# Fitting a nanobody to 4a-hydroxytetrahydrobiopterin dehydratase

The chemical problem at this site on 4a-hydroxytetrahydrobiopterin dehydratase is that greasy and charged surfaces sit side by side. A binder has to cover hydrophobic helix faces while accommodating the acids, bases and exposed backbone around them.

Target sequence: CGRDTPLLPADVVAARLPFLPDWALSDDGKAISRSFVAKNWGAAMAFINAASEVCEDEGHHPDLHLTNWRDVRVVLSTHAVGGLTLPDLVLAAKLDTVEVE

Starting nanobody (VHH): QVQLVESGGGSAQPGGSLRLSCAVSGSSSSVVILGWFRQAPGKQRELVARIIRTNGRINYADSVKGRFTISRDNGWNTVYLQSNSLKPEDSAVYYCNVMEAPRGKSDMYFYWGQGTQVTVSS

Predicted starting complex, target first:
């Protein structure tokens, strides 16, 4: 995602979020996040490793948080422009295809 | 280009059932999410159910949980919505939709059918 990637208007984001029901918009509207509790440590790590492959293929990377040994949180935002861009939503949709146990 | 044709709509009595079908043609491996939305007069289009192609994960709107079931054939050429325990509030035009997210591109494409009417008598 380059510095020429435009910020998505708030109404465009709102119109597309229903297609991403596991993802929540941040209070400031600048990020989306998805959280889940994996079955165990191994399942959390399996998700993170598979998600890493998707992110590398897309050339776009979220913040990934693994806490409490199996609590996973994924946060997408485009730091270069200070908010949400189309690549954030595309990656969210593609990350929805990664298995979670 | 993906094309979607809904069928199976019609009239039902409260407590009845309808099975909606969506024929999907022209799709590719870039299809990620398939689902059903509905729109009642004067209301915004709302998600009813979606299914993720690669792993089968399903989400339902709270208003239909336990009553509606999304499914598909093995080839993803048809997506179904089994709509049980119908209520007058379920009356709406039901739309099949598909989202494509092509590999290596930062684009999303949304395809919609023309819709099929479901009317549940009061």
């Amino acid at each position: 995602c380059g510095r020429d990637t435009p910020l998505l208007p708030a109404d465009v984001v709102a119109a597309r979020l229903p297609f991403l029901p596991d993802w929540a918009l941040s209070d400031d509207g600048k990020a989306i996040s998805r959280s889940f509790v994996a079955k165990n440590w191994g399942a959390a790590m399996a998700f993170i490793n598979a998600a890493s492959e998707v992110c590398e293929d897309e050339g776009h990377h979220p913040d990934l948080h693994l806490t409490n040994w199996r609590d996973v949180r994924v946060v997408l935002s485009t730091h270069a422009v200070g908010g949400l861009t189309l690549p954030d939503l595309v990656l969210a949709a593609k990350l929805d295809t990664v298995e979670v146990e | 280009q993906v094309q979607l044709v809904e069928s199976g709509g019609g009239s039902a009595q409260p407590g009845g059932s309808l099975r909606l079908s969506c024929a999907v043609s022209g799709s590719s491996s870039s299809v990620v999410i398939l689902g059903w939305f509905r729109q009642a007069p004067g209301k915004q289009r709302e998600l009813v159910a979606r299914i993720i192609r690669t792993n089968g994960r399903i989400n339902y709107a709270d208003s239909v949980k336990g009553r509606f079931t999304i499914s598909r054939d093995n080839g993803w050429n048809t997506v179904y919505l089994q709509s049980n325990s119908l209520k007058p509030e379920d009356s709406a035009v039901y739309y099949c939709n598909v989202m494509e997210a092509p590999r290596g591109k930062s684009d999303m494409y949304f395809y919609w059918g023309q819709g099929t009417q479901v009317t549940v008598s009061s």

Numbering is sequential along each chain, not by an antibody scheme. The target's hydrophobic surface includes F19, P21, L86, L89 and V90, bordered by the acids D22, D57, E58, D96 and E99.

All structures and outcomes here are computer predictions, and none is measured. Each variant carries one or more swaps in the binder and is compared with the template, meaning the best design so far.

## 1. S30D and D107V

This pair of swaps is predicted to outperform the starting design by a wide margin. CDR1 position 30 has no lasting contact before or after, and CDR3 position 107 only grazes target L86 and V90. Removing a charge beside those hydrophobic residues could help, but the contacts don't show which swap matters. Both enter the template.

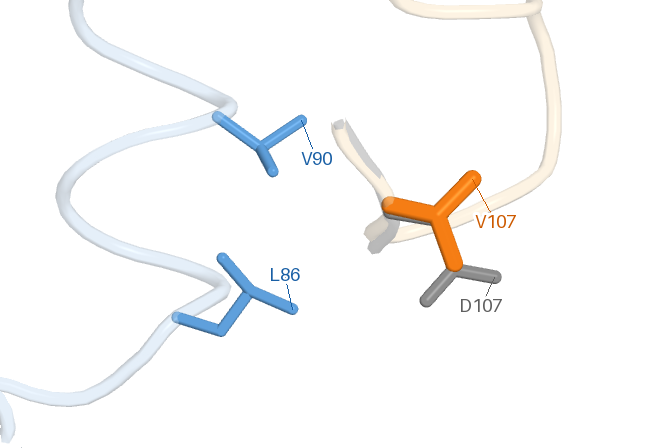
D107V near target L86 and V90, with the old side chain gray, the new one orange and target residues blue. Each close-up shows one of several predicted models, with close polar atoms joined by dashes; the text goes by what most predictions agree on, which may be fewer bonds.

## 2. N55Y and S106D

In this variant, predicted recognition of the target is poorer. In CDR2, N55 hydrogen-bonds to the backbone of target D96 and T97, and tyrosine trades those bonds for packing along T97, V98 and E99. In CDR3, D106 rests on target P87 but brings a negative charge near E58. Either cost could matter here, and the template stays.

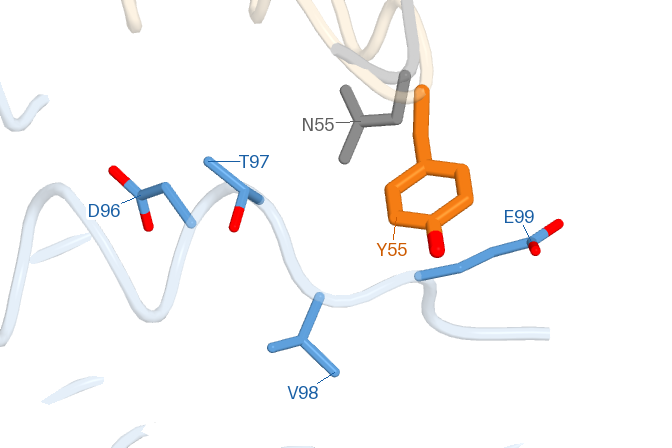
N55Y with target D96, T97, V98 and E99.

## 3. T54N and K105R

Computed recognition improves over the template. In CDR2, T54 only brushes target T97, while asparagine packs against it. CDR3 position 105 bonds to target K94 through its backbone with either side chain. The closer fit at 54 is a plausible cause, though untested alone. Both swaps carry forward.

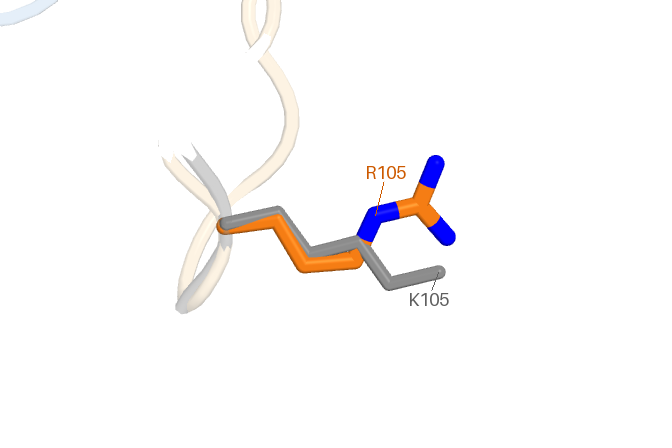
K105R, with no target residue close enough to be drawn.

## 4. I33Q

I33Q against the template: stronger predicted binding. In CDR1, isoleucine hardly reaches target F19, whereas glutamine hydrogen-bonds to its backbone. Nearby, binder N54 gains a bond to the target's T97 backbone, and some packing shifts. A long side chain with a polar tip seems to exploit a backbone group that a hydrocarbon cannot. Q33 joins the template.

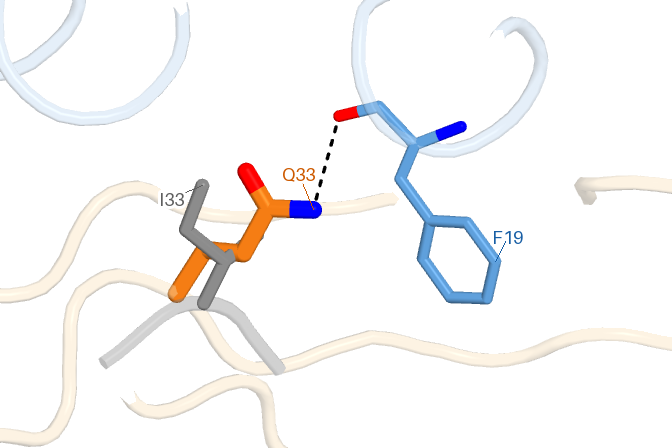
I33Q beside target F19.

## 5. P102F

With P102F, the modelled strength of binding shrinks. The backbone of CDR3 residue P102 bonds to target K94; phenylalanine loses that bond and merely skims E58. Binder R105 loses its backbone bond to K94 too. Proline restricts backbone rotation, so it probably holds this loop in a shape that presents those groups. P102 stays.

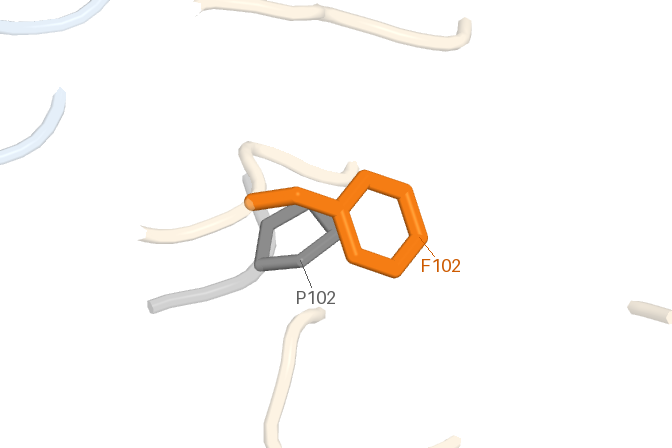
P102F, with no target residue near enough to appear.

## 6. N55Y and S106D

On the current template, this pair is predicted to bind about as well as the template itself. Y55 again gives up asparagine's bonds to the target's D96 and T97 backbone, this time packing only on E99. D106 keeps serine's contact with target P87 and sits near E58. The contacts don't explain why the pair costs less than in variant 2, though the surrounding sequence has changed. It is not adopted.

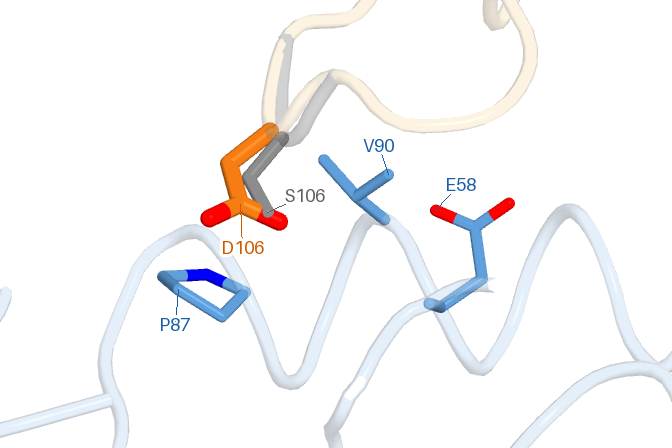
S106D with target E58, P87 and V90.

## 7. Q33I and V107D

These two reversions are predicted to underperform the template. I33 loses the bond to the target's F19 backbone, while D107 grazes L86 and V90 much as valine does. Backbone bonds from binder N54 to T97 and from G104 to E58 also disappear. This agrees with variant 4 on glutamine, but leaves the share of position 107 unresolved. Q33 and V107 remain.

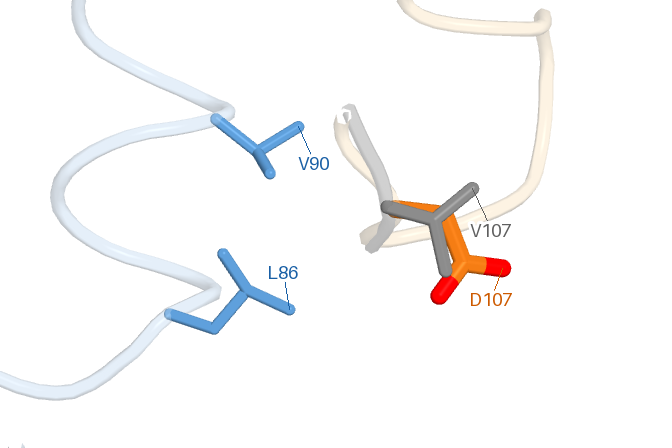
V107D near target L86 and V90.

## 8. Q33N and F110M

Predicted recognition is much poorer in this variant. Asparagine keeps the amide but is a methylene shorter, and no longer bonds to the target's F19 backbone. In CDR3, F110 lies against target R16 and F19, while methionine retains only F19. Lost reach and a lost aromatic face are both reasonable suspects. Neither swap is kept.

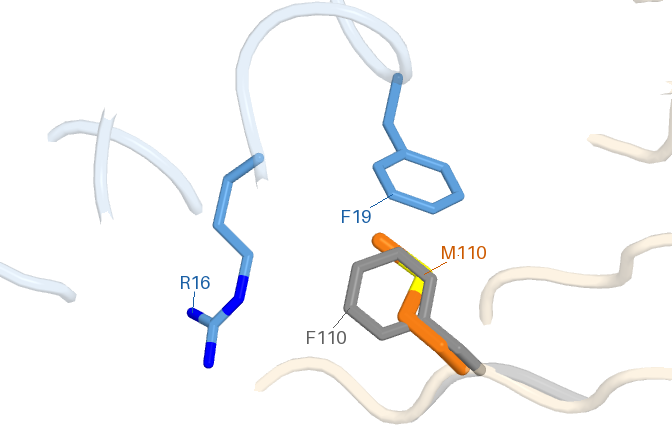
F110M with target R16 and F19.

## 9. Q33F, I52K and M108W

Modelled recognition falls far below the template's. No reliable bound arrangement emerges, so only the old contacts can be described: Q33 bonds to the target's F19 backbone, I52 in CDR2 packs on D96 and T97, and M108 in CDR3 covers L89 and V90. Added bulk or a poorly placed charge might disrupt the fit, but the blame can't be assigned. The template is unchanged.

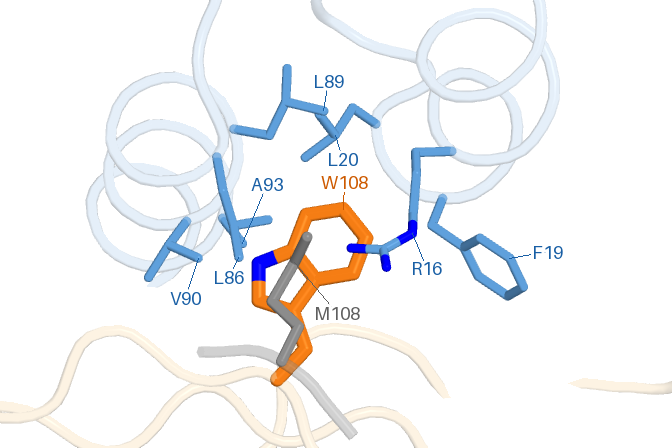
M108W amid target R16, F19, L20, L86, L89, V90 and A93.

## 10. N54S, N55Y and S106D

This trio against the template: stronger binding, by prediction. S54 preserves asparagine's packing and backbone bond at target T97. Y55 gives up the bonds to D96 and T97, but lies along T97, V98 and E99 and bonds to the V98 backbone. D106 still sits on P87 near E58, and binder R57 loses its hold on D96.

Only N54S separates this from variant 6, so serine makes the difference in this setting, perhaps by leaving the tyrosine room to settle. All three swaps enter the template.

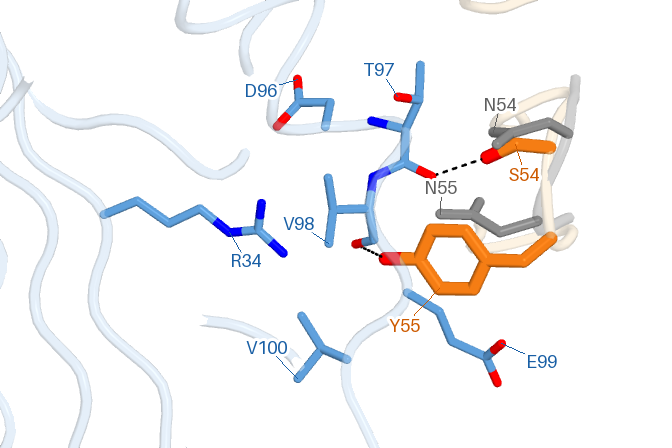
N55Y and N54S with target R34 and the stretch from D96 to V100.

## 11. R105V

With R105V, the computed strength of binding holds roughly steady. Valine makes the same backbone bond to target K94 as arginine, and as lysine did earlier. The side chain and its charge appear to matter little here. With no gain, the template keeps R105.

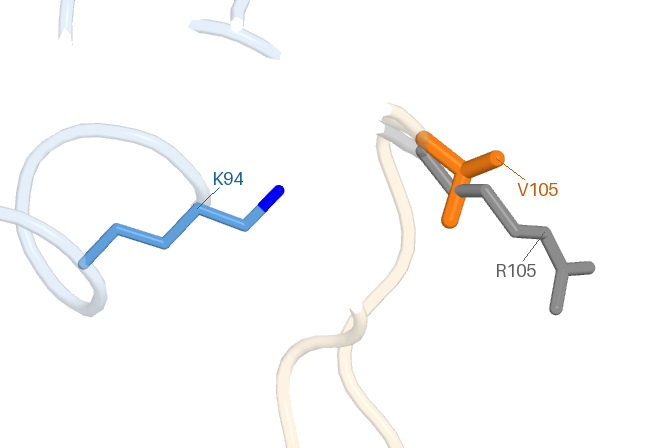
R105V beside target K94.

## 12. Y55E

Y55E is predicted to make a far poorer binder than the template. Glutamate keeps contact with target E99 and finds the V100 backbone, but loses tyrosine's packing on T97 and V98 and its bond to V98. Binder S54 also stops packing on T97. An acid is probably unwelcome near target D96 and E99, especially when it replaces a broad ring. Y55 stays.

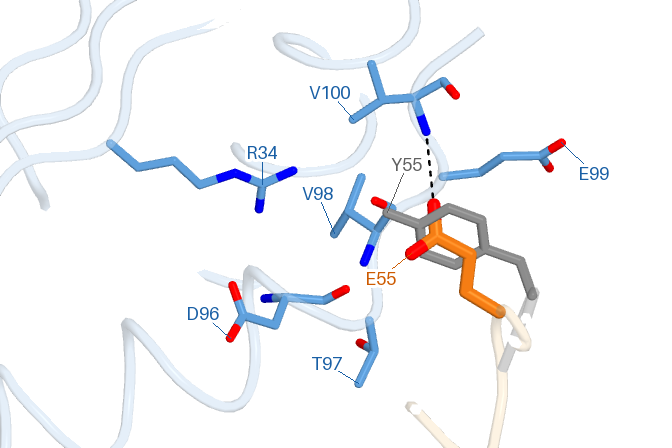
Y55E with target R34 and D96 through V100.

## 13. R50K and N97D

These swaps are predicted to underperform the template badly. In CDR2, R50 packs on target P21 and forms salt bridges with both D22 and D96. Lysine keeps P21 and D96 and reaches the F19 backbone, but drops D22. In CDR3, D97 brushes target F19 as asparagine does, now with a charge. Arginine's broad guanidinium may span the acids better, or the aspartate may be costly beside F19. Both swaps are discarded.

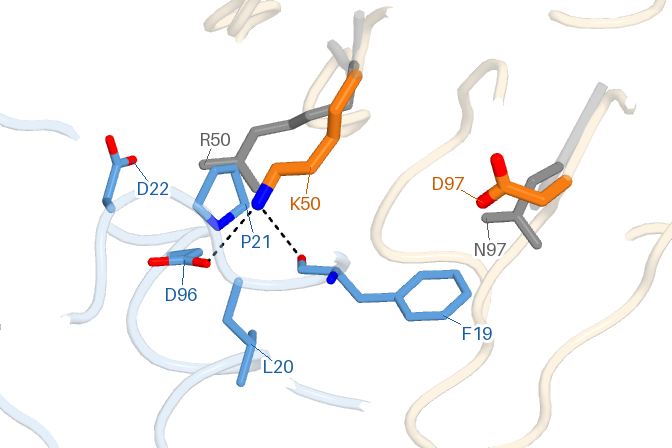
R50K and N97D with target F19, L20, P21, D22 and D96.

## 14. Y55F, N97F and R103S

Here, modelled recognition is much poorer. F55 packs like tyrosine but, lacking the hydroxyl, makes no bond to the target's V98 backbone. In CDR3, S103 forfeits arginine's salt bridge with target D57. F97 packs on target F19, yet binder W112 loses F19, F110 loses R16 and M108 loses V90, suggesting that the new ring displaces its neighbors. The causes can't be separated, and the template stands.

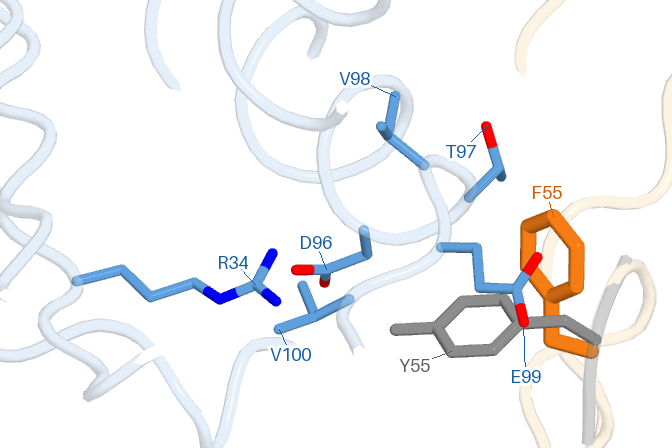
Y55F with target R34 and D96 through V100.

## 15. Q33V and N59R

Predicted recognition is far below that of the template. V33 has no stable contact in place of glutamine's bond to the target's F19 backbone. In CDR2, R59 stays on target P21 and turns asparagine's hydrogen bond with D22 into a salt bridge. Meanwhile, binder R50 loses D96 and Y55 loses its V98 bond. Another arginine may crowd R50 and R57, though losing Q33 is a suspect too. Neither swap carries forward.

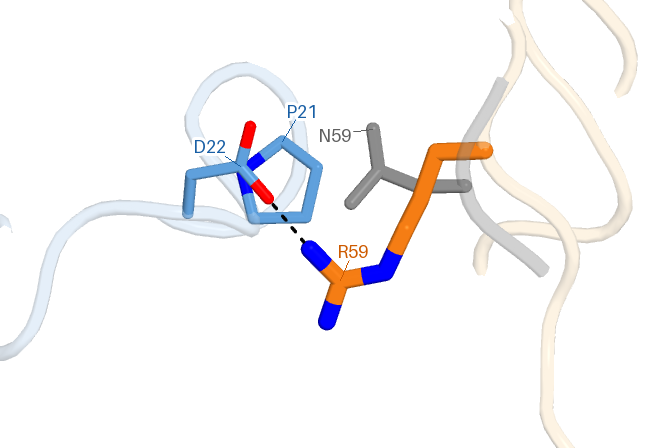
N59R with target P21 and D22.

## 16. M108F

M108F against the template: much weaker predicted binding. Methionine packs on target L89 and V90, and phenylalanine keeps both while adding R16 and A93. The contacts alone therefore don't explain the drop. A rigid ring may fit between these helices less comfortably than a flexible chain, however much surface it touches. M108 stays.

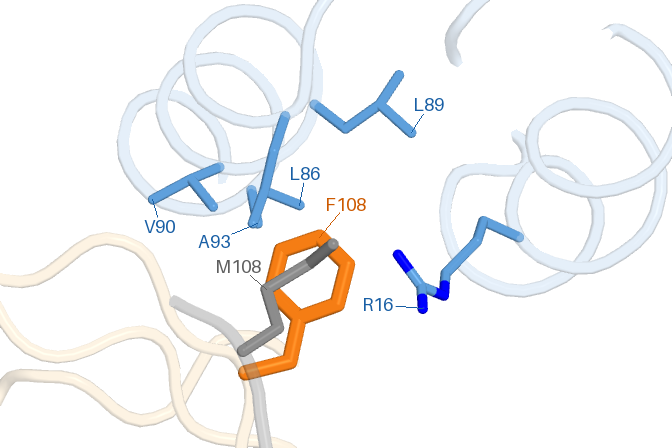
M108F among target R16, L86, L89, V90 and A93.

## 17. Q33L and G104Y

The expected strength of binding shrinks sharply for this variant. Leucine cannot make glutamine's bond to the target's F19 backbone. In CDR3, Y104 keeps glycine's backbone bond to target E58 and adds packing on D57. Replacing glycine could strain the loop, but that can't be separated from the loss at 33. The template is retained.

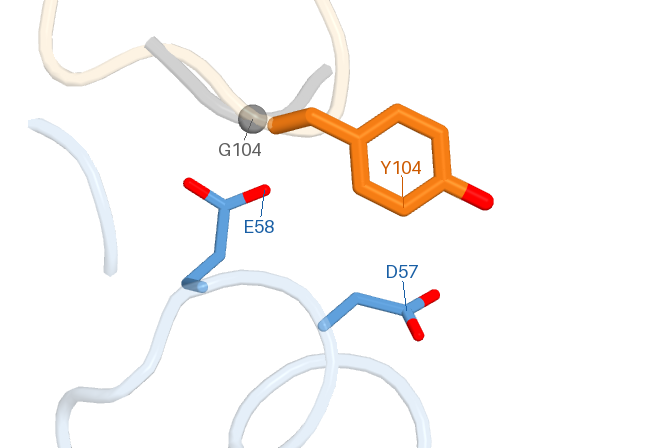
G104Y with target D57 and E58.

## 18. R57T, R103N and F110L

This trio is predicted to give a much poorer binder than the template. In CDR2, T57 escapes the like charge of target R34 but loses the salt bridge with D22. N103 loses the bridge with target D57, and L110 keeps F19 but no longer reaches R16. Binder Y55 also loses its V98 bond. The missing charge pairs plausibly contribute, though no swap is isolated. None is kept.

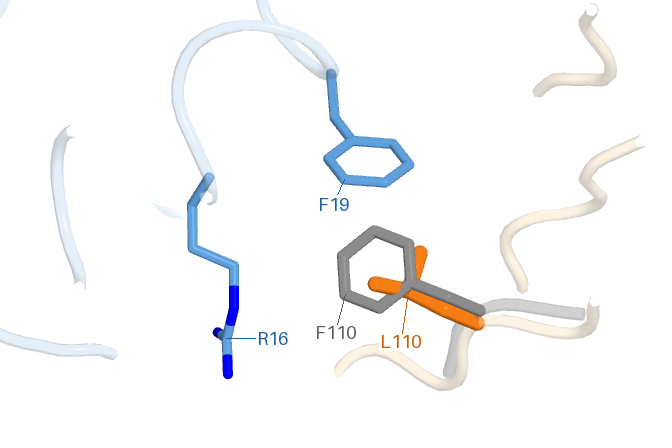
F110L with target R16 and F19.

## 19. Y55H, M99V and D106F

This set is predicted to roughly match the template. H55 keeps the packing along target T97, V98 and E99, and bonds to the D96 backbone instead of V98. In CDR3, V99 packs on target F19, which methionine only skims. F106 removes the like-charge pairing with target E58 and packs on E58, H60, P87 and V90. These positions may be tolerant, or gains and losses may cancel. The template stays.

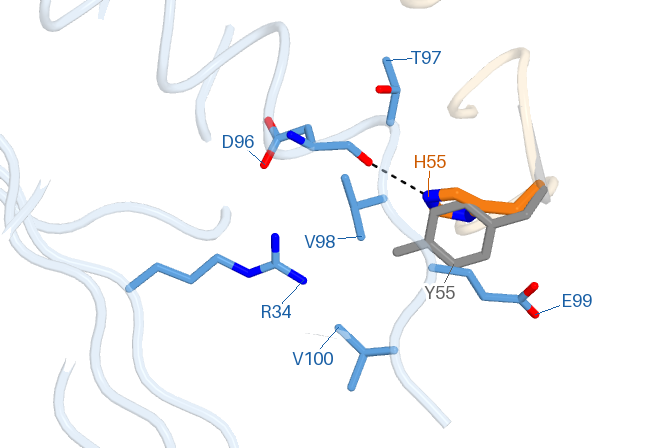
Y55H with target R34 and D96 through V100.

## What this target wants from a binder

The best design is variant 10, which differs from the start by S30D, I33Q, T54S, N55Y, K105R, S106D and D107V. It is predicted to bind far better than the start, with a confidently modelled interface.

Final sequence: QVQLVESGGGSAQPGGSLRLSCAVSGSSSDVVQLGWFRQAPGKQRELVARIIRSYGRINYADSVKGRFTISRDNGWNTVYLQSNSLKPEDSAVYYCNVMEAPRGRDVMYFYWGQGTQVTVSS

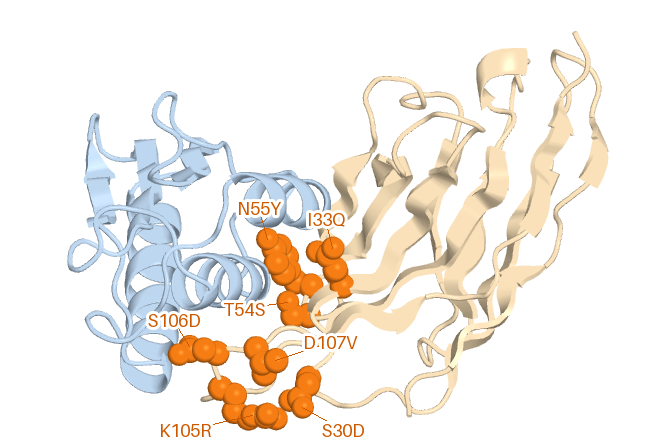
The final complex, with the target pale blue, the binder pale orange and side chains that differ from the start as orange spheres.

On the hydrophobic face, the predictions favor aromatic cover for target F19, supplied by binder F110 and framework F37 and W112, with L47 on P21. They favor flexible methionine at binder 108 against L89 and V90, and glutamine at 33 to reach the F19 backbone.

Around the rim, the favored design pairs binder R50 with D22 and D96, R57 with D22, and R103 with D57, although these arginines were only replaced alongside other swaps. Along target T97 to E99, the predictions favor a small serine at binder 54 beside a ring that can hydrogen-bond at 55, tyrosine or possibly histidine. In CDR3 they favor proline at 102 and preserving the backbone bonds to K94 and E58, while the side chain at 105 is flexible in identity. D30 and V107 arrived together with a large predicted gain that the contacts leave unexplained.

The clearest things to avoid, on these predictions, are glutamate at binder 55, phenylalanine at 102 or 108, and a shorter or nonpolar residue at 33.